The target is a deazaflavin-dependent nitroreductase family protein.

Target sequence: MTETPDFASLNDFNKNIVEEFRANAGVVGGPFEGRPLLLLHTTGAKSGEPRLAPLAYFHVDGKLIIIGSKAGADTNPDWVHNLRANPRAHIEIGTDAYDVVAREFSREERDEAYPKVVAEAPGFGEYQSKTSRVIPLFELARA

Starting binder sequence: SNNLTPPDFEFLTDILYAYIVFRGDELKEIAKKFPGNKKIQKLIKEAQKLLEQVRKLLAKGDLDDADEIQRLMKKVEKLRKEIAKEVKKAEAQ

Here is the predicted structure of the unmutated complex.
């Protein structure tokens, strides 16, 4: 078990997650012990620059799903904007790494799947209650 | 990767949304397991208040709050360690 992640700065927190993920076959300890994580590589919507985000993921009805919750804010996280602008992305998951095409769920698909995400991690339901924004779900399909 | 740039506040916060959910869900599960333990319940309520403060700052998205977010997360982790000690005591009895 690794010790609590380094909080010396928020910039270092993300780096420590990425380093541990890569060194430990996609497993990150502490707050993420036993939680499925992936590393999402996108293209910045405005800059065109490579972006990297460690994210929790879910399997719903055989699909690999990520959630644009942004702590219940009224705006989407940057990676949602990036995937909408360029749905071709790359993921690292476990010891695998492969290209994906991101597909944003329709409202109907999202409303059917969201309760299944909440059943697995109830705190995401609380995020939806904090905003009138419909928190989006994206499928990551192997390209 | 060799192409990883040092993260700014926006890159760092993506995983913190999940941190809040996972710690919050963990605390709720402990609370269910020890419903009559007043000490555990009090510590959990305190940690939940701190997590909500972190959530509000993250949802606001103001870069100037980074130090405060860090300070609050350290407090949550300290309380989580204290809760873990109390859980071990309760399990030994």
């Amino acid at each position: 078990m690794t010790e609590t992640p380094d909080f010396a700065s928020l910039n270092d927190f993300n780096k420590n997650i990425v380093e541990e993920f890569r060194a430990n076959a996609g497993v990150v300890g502490g707050p993420f012990e036993g939680r499925p994580l992936l590393l999402l590589h996108t293209t910045g919507a405005k800059s065109g620059e490579p972006r990297l985000a460690p994210l929790a993921y879910f399997h719903v009805d055989g699909k690999l799903i990520i959630i644009g919750s942004k702590a219940g804010a009224d705006t989407n996280p940057d990676w949602v904007h990036n995937l909408r602008a360029n749905p071709r992305a790359h993921i690292e998951i476990g010891t695998d790494a492969y290209d994906v095409v991101a597909r944003e769920f329709s409202r109907e698909e999202r409303d059917e799947a969201y309760p299944k995400v909440v059943a697995e991690a109830p705190g995401f339901g609380e995020y939806q209650s904090k905003t009138s924004r419909v928190i989006p779900l994206f499928e990551l399909a192997r390209a | 990767s060799n192409n990883l740039t040092p993260p700014d506040f926006e890159f760092l916060t993506d995983i913190l949304y999940a941190y809040i959910v996972f710690r919050g869900d963990e605390l709720k599960e402990i609370a269910k397991k020890f419903p009559g333990n007043k000490k555990i319940q009090k510590l959990i309520k305190e940690a939940q208040k701190l997590l909500e403060q972190v959530r509000k700052l993250l949802a606001k998205g103001d870069l100037d709050d980074a130090d405060e977010i860090q300070r609050l997360m350290k407090k949550v982790e300290k309380l989580r360690k204290e809760i873990a000690k109390e859980v071990k005591k309760a399990e030994a009895q």

All structures and binding effects described here are computed predictions, not experimental measurements.

Q: Binder L4, in a loop, has no steady target contact, and P7, in helix 1, grazes target N11. What follows from L to V at position 4 with P to Y at position 7?

A: The modelled interaction is about the same, so the starting design remains the parent, the best design so far. V4 reaches target L10 and Y7 meets target R51, while binder M73 leaves target F13. Gains and losses may cancel.

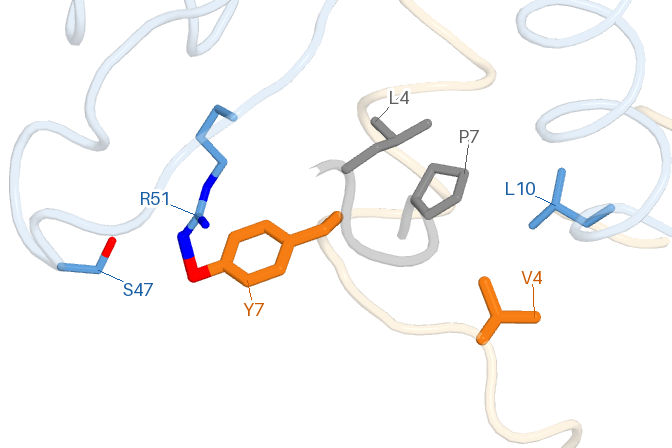
L to V at position 4 and P to Y at position 7, with the old binder laid onto the new pose, old side chains gray, new ones orange, and target L10, S47 and R51 blue. Here and below, any dashes link polar atoms that lie close in one sampled model; a bond that most other predictions lack is treated as absent in the text.

Q: Binder D8 skims target N11. R55, in helix 2, hydrogen-bonds to the backbone of target A71 and lies against A71, Y127 and the like-charged K130. How does D to N at position 8 fare with R to F at position 55?

A: The modelled interaction gets much weaker. N8 only brushes target R51. F55 keeps the same neighbours but cannot make the hydrogen bond, and the binder shifts. That missing bond is a plausible cause, though either mutation could contribute.

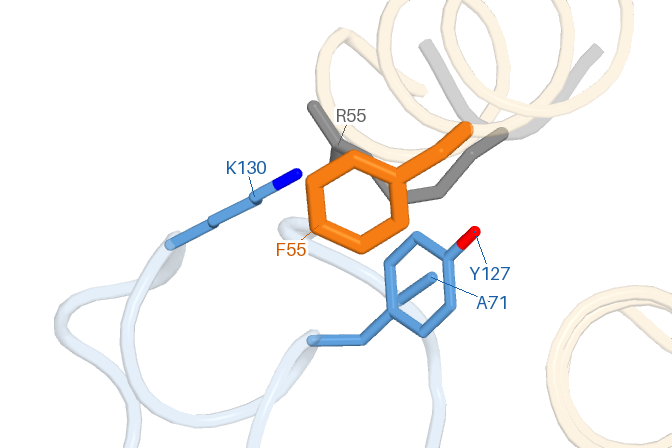
R to F at position 55, beside target A71, Y127 and K130.

Q: Binder L58, in helix 2, makes only glancing contact with target A71. What does L to R at position 58 do?

A: It greatly weakens the modelled interaction, and the variant cannot be placed reliably on the target. With no contacts to inspect, one guess is that a long, charged side chain fits poorly where leucine sat.

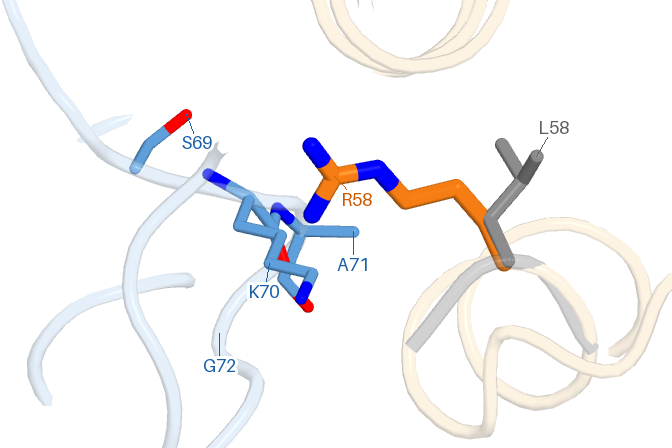
L to R at position 58, laid onto the parent's pose near target S69, K70, A71 and G72.

Q: In helix 1, binder E10 rests against the like-charged target D78, and the backbone of F11 hydrogen-bonds to target N14. What comes of E to K at position 10 with F to Y at position 11?

A: The modelled interaction gets weaker. Yet K10 forms a salt bridge with target D78, and Y11 hydrogen-bonds to target R51 and N82. These favorable-looking contacts do not explain the result.

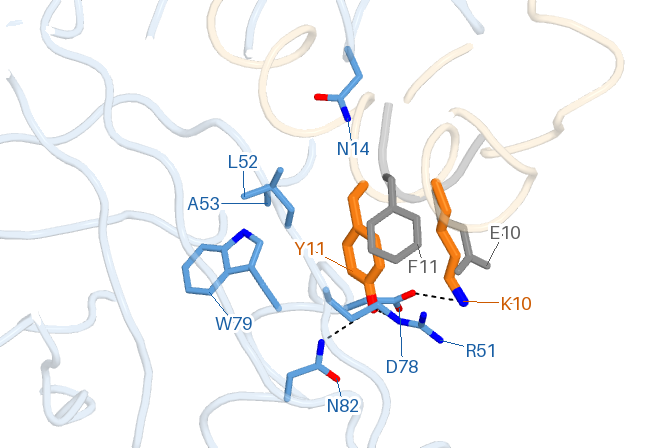
E to K at position 10 and F to Y at position 11, with target residues including N14, R51, D78 and N82.

Q: Along helix 1, binder L12 touches target L10, N11 and N14, while V21 sits against target G123, F124 and Y127. What about L to E at position 12 with V to I at position 21?

A: A weaker modelled interaction results. E12 makes a backbone hydrogen bond to target N14 but gives up leucine's packing, whereas I21 keeps valine's partners. Putting a charge at a nonpolar contact is the likelier cost, although binder Y17 also loses its hydrogen bond to target Y127.

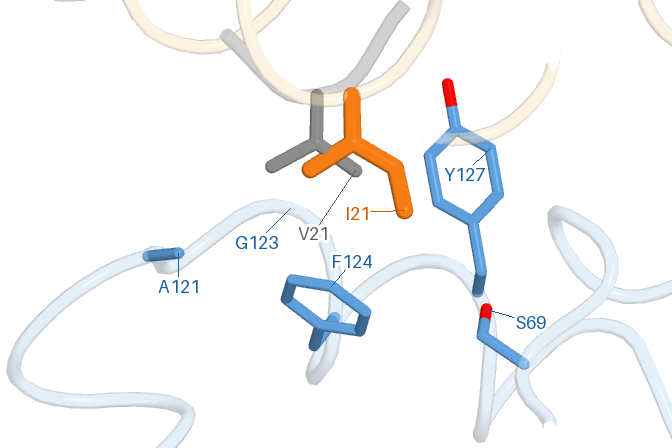
V to I at position 21, near target G123, F124 and Y127.

Q: Binder F22, in helix 1, nestles against target F32, R35 and A56. What is the effect of F to W at position 22?

A: The modelled interaction is essentially unchanged, and the parent stays. W22 keeps those partners and adds target L37 as the binder shifts, trading contacts elsewhere. The site seems to accept a larger aromatic ring without rewarding it.

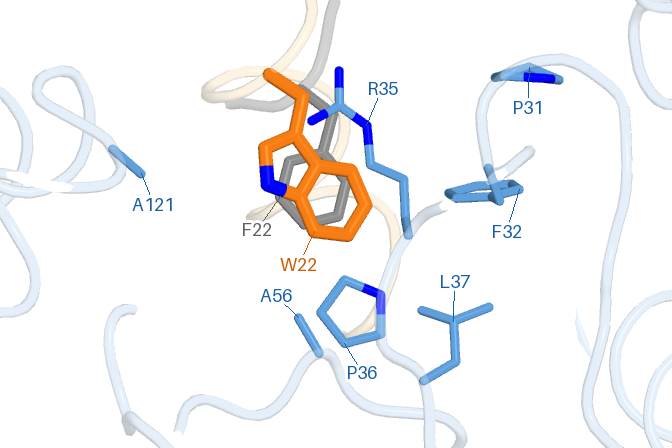
F to W at position 22, among target F32, R35, L37 and A56.

Q: Binder R55 bonds to the backbone of target A71 and lies along Y127 and K130. What happens with R to G at position 55?

A: The modelled interaction becomes far weaker. G55 retains only a faint contact with target A71. This single mutation shows that the arginine matters, probably through both its hydrogen bond and the packing of its long side chain.

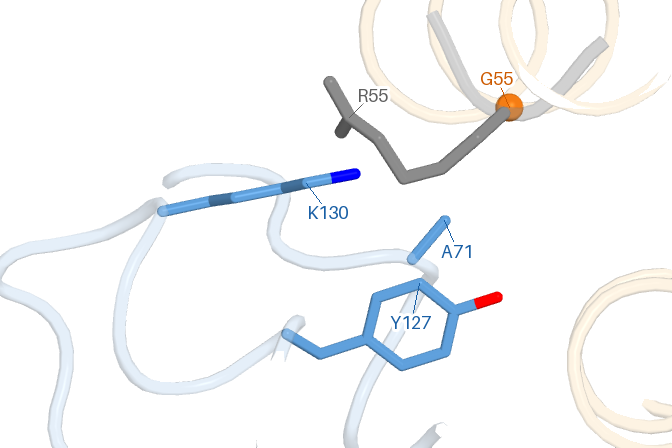
R to G at position 55, with target A71, Y127 and K130.

Q: Binder E10 holds its carboxylate close to target D78. How does E to N at position 10 fare?

A: The modelled interaction gets stronger, and this variant becomes the parent. N10 hydrogen-bonds to target D78, likely replacing charge repulsion with a favorable polar contact. Binder N2 and L4 also settle against target L10, with L4 reaching target N11, while a few contacts elsewhere lapse.

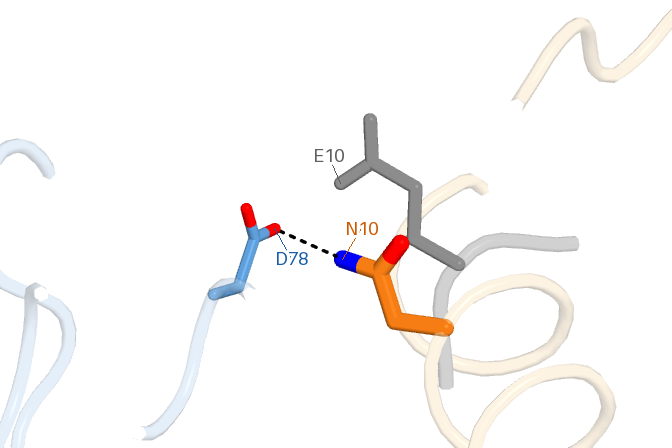
E to N at position 10, next to target D78.

Q: Binder A59, in helix 2, touches target A73. What does A to L at position 59 bring?

A: There is no appreciable change in the modelled interaction, so the mutation is not kept. L59 adds contact with target A71, but binder R55 loses its packing against target Y127, which may offset the gain.

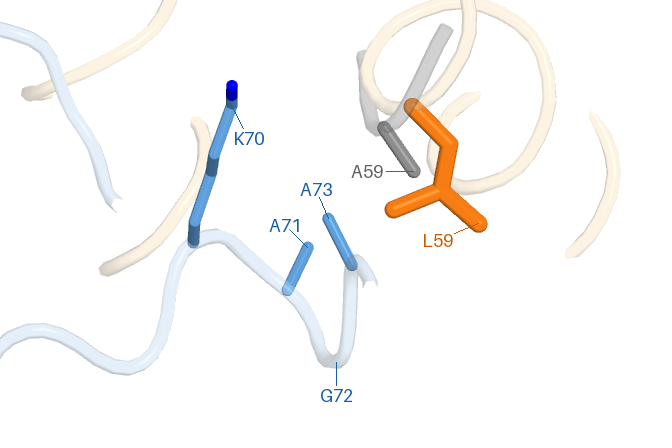
A to L at position 59, beside target K70, A71, G72 and A73.

Q: Binder L4 now leans on target L10 and N11, and I20, in helix 1, just reaches target Y127. What follows from L to K at position 4 with I to Y at position 20?

A: The modelled interaction weakens sharply. Y20 meets target A71 and Y127, but K4 finds no lasting partner, binder N2 leaves target L10, and the pose moves. Loss of the loop's nonpolar contact, the bulk of tyrosine, or both could be responsible.

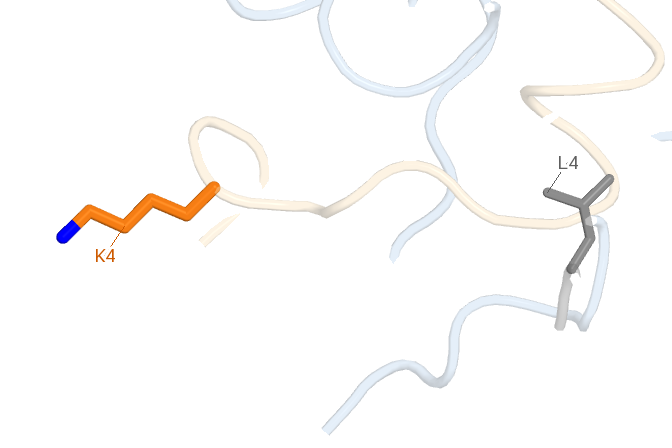
L to K at position 4, with the old binder laid onto the new pose and no target residue near enough to draw.

Q: In helix 1, binder D14 lies against target P54 and L55, and Y17 against target K70 and A71. What comes of D to V at position 14 with Y to Q at position 17?

A: Together they strengthen the modelled interaction, and both join N10 in the parent. V14 keeps the same partners. Q17 hydrogen-bonds to target S69, touches A71 and Y127, and makes a backbone hydrogen bond to Y127. Removing a charge from a nonpolar patch and adding hydrogen bonds may both help, but their shares cannot be separated.

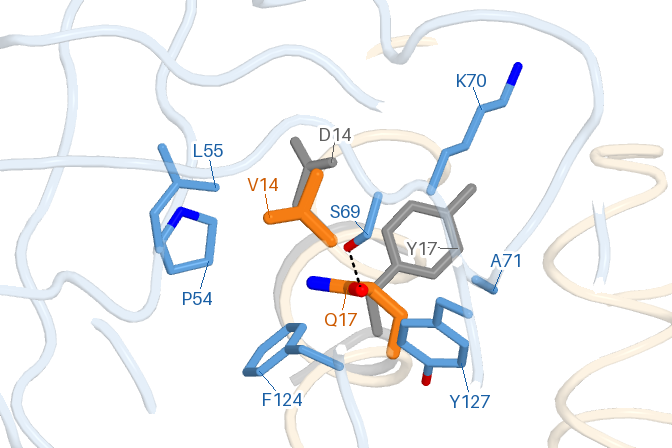
D to V at position 14 and Y to Q at position 17, near target P54, L55, S69, A71 and Y127.

Q: In this parent, binder F22 contacts target F32, R35, A56 and F124. What does F to D at position 22 do?

A: The modelled interaction gets much weaker. D22 forms a salt bridge with target R35 but loses the other three partners, and the binder shifts. One charge pair apparently cannot replace a ring in this largely hydrophobic site.

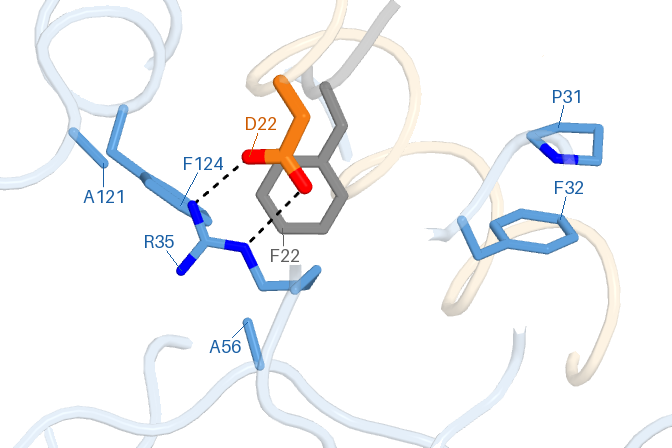
F to D at position 22, among target F32, R35, A56 and F124.

Q: Binder Q70, in helix 3, hydrogen-bonds to the backbone of target F7 and A8 and touches L10. What is the effect of Q to M at position 70?

A: It weakens the modelled interaction. M70 fits against target F7, L10 and F13 but lacks the amide that made the hydrogen bonds. Those bonds seem worth more to this target loop than extra nonpolar contact.

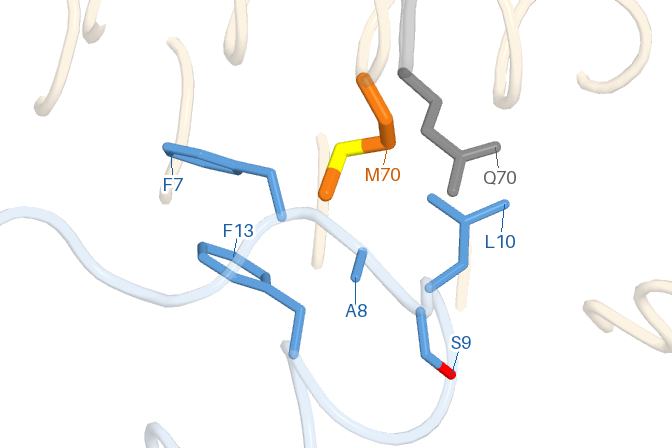
Q to M at position 70, with target F7, A8, S9, L10 and F13.

Q: Binder L12 rests on target L10 and F13, and F22 on target F32, R35, A56 and F124. How does L to A at position 12 fare with F to M at position 22?

A: A far weaker modelled interaction results, with no trustworthy pose from which to read contacts. Shortening one hydrophobic side chain and removing the ring from another probably costs too much packing, though neither mutation is tested alone.

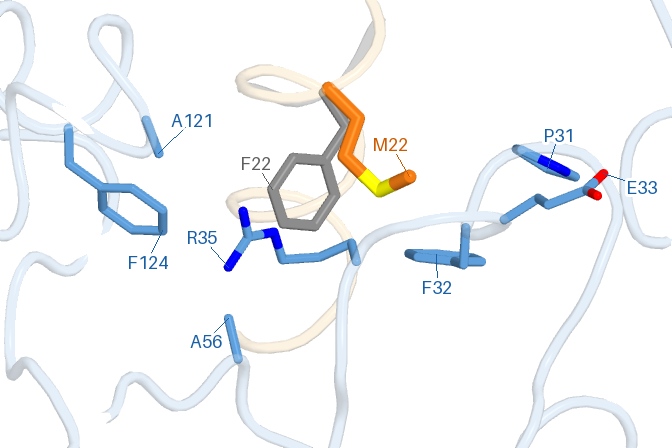
F to M at position 22, near target F32, R35, A56 and F124.

Q: Binder L4 touches target L10 and N11, and R23, in helix 1, touches target P31. What about L to Q at position 4 with R to M at position 23?

A: The modelled interaction is greatly weakened. M23 still meets target P31, but Q4 holds no steady contact and binder N2 loses target L10. The resemblance to the K4 variant points toward position 4, without proving it.

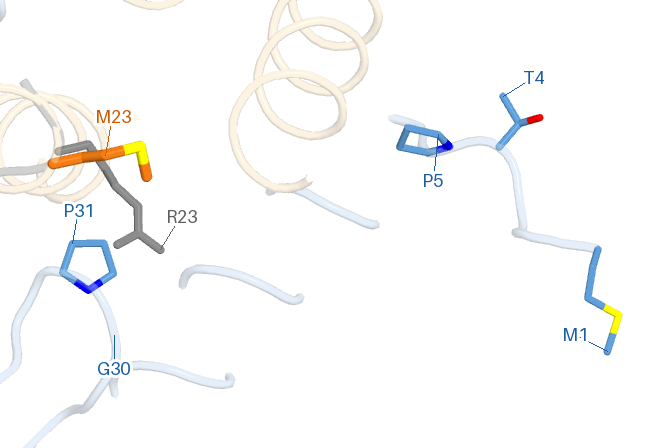
R to M at position 23, near target T4, P5, G30 and P31.

Q: Binder Y19, in helix 1, sits against target F7, P31 and F32, while R55 engages target A71, Y127 and K130. What happens with Y to F at position 19 and R to M at position 55?

A: The modelled interaction gets far weaker, and no dependable pose emerges. Methionine cannot supply arginine's hydrogen bond, which fits the other results at position 55, but losing the tyrosine hydroxyl may also matter.

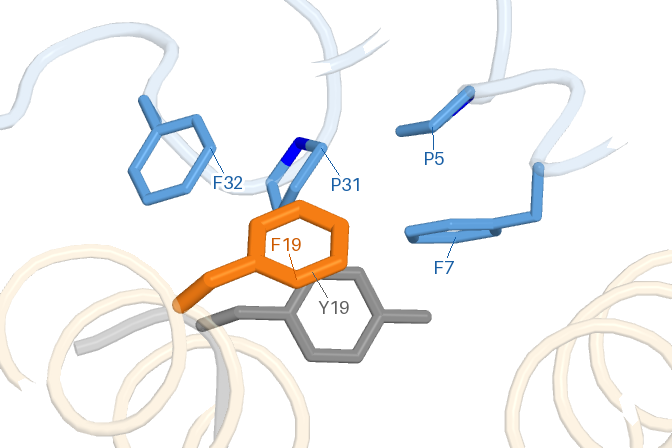
Y to F at position 19, laid onto the parent's pose beside target P5, F7, P31 and F32.

Q: Binder V14 lies against target P54 and L55, and R23 against target P31. What follows from V to N at position 14 with R to L at position 23?

A: The modelled interaction gets stronger, and both mutations are kept. Each new residue retains its predecessor's partners, while binder I15 gains target L37 and binder F22 gains target P31. Leucine may suit the nonpolar proline better than arginine does, and position 14 apparently need not be hydrophobic. Neither mutation can be credited alone.

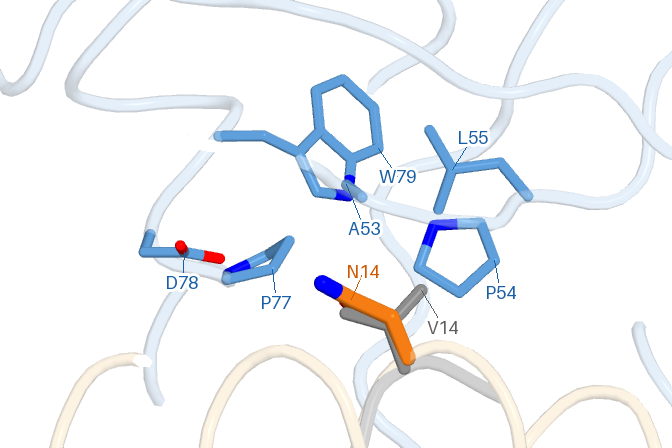
V to N at position 14, near target P54, L55, D78 and W79.

The best design overall carries E to N at position 10, D to N at position 14, Y to Q at position 17 and R to L at position 23. Its modelled interaction is much stronger than the starting design's, and its interface is predicted with confidence.

Final binder sequence: SNNLTPPDFNFLTNILQAYIVFLGDELKEIAKKFPGNKKIQKLIKEAQKLLEQVRKLLAKGDLDDADEIQRLMKKVEKLRKEIAKEVKKAEAQ

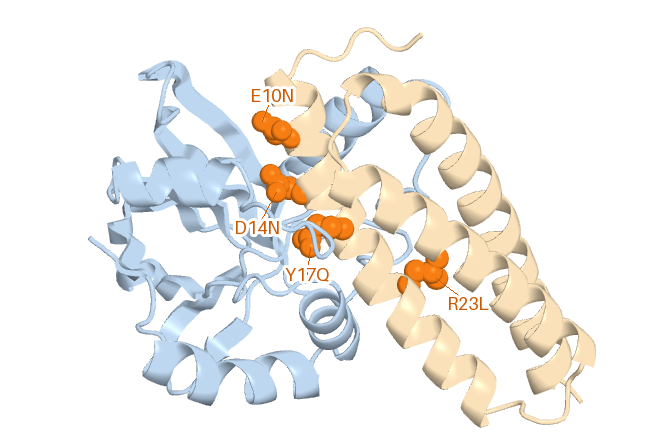
The whole final complex, with the target pale blue, the binder pale orange and side chains that differ from the start as orange spheres.

Against this target, the predictions favor a hydrophobic face on helix 1. Binder F11, L12, I15, L16, Y19, V21 and F22 cover a surface that includes target F13, I17, F32, P54 and F124. Position 22 does best with an aromatic ring, either F or W. Leucine at positions 12 and 23 and a nonpolar residue at loop position 4 also appear preferred, although that evidence comes from paired mutations.

Around this face, the predictions favor specific hydrogen bonds: binder R55 to the backbone of target A71, binder Q70 to the backbone of target F7 and A8, and, less certainly, binder Q17 to target S69. Uncharged side chains suit position 10, beside target D78, and seemingly position 14, over target P54 and L55.

The changes to avoid are replacing R55, trading the amide at position 70 for a nonpolar group, and placing aspartate at position 22, arginine at position 58 or, probably, glutamate at position 12. A new salt bridge or extra packing does not by itself ensure stronger predicted binding, especially when it costs an existing hydrogen bond or hydrophobic contact.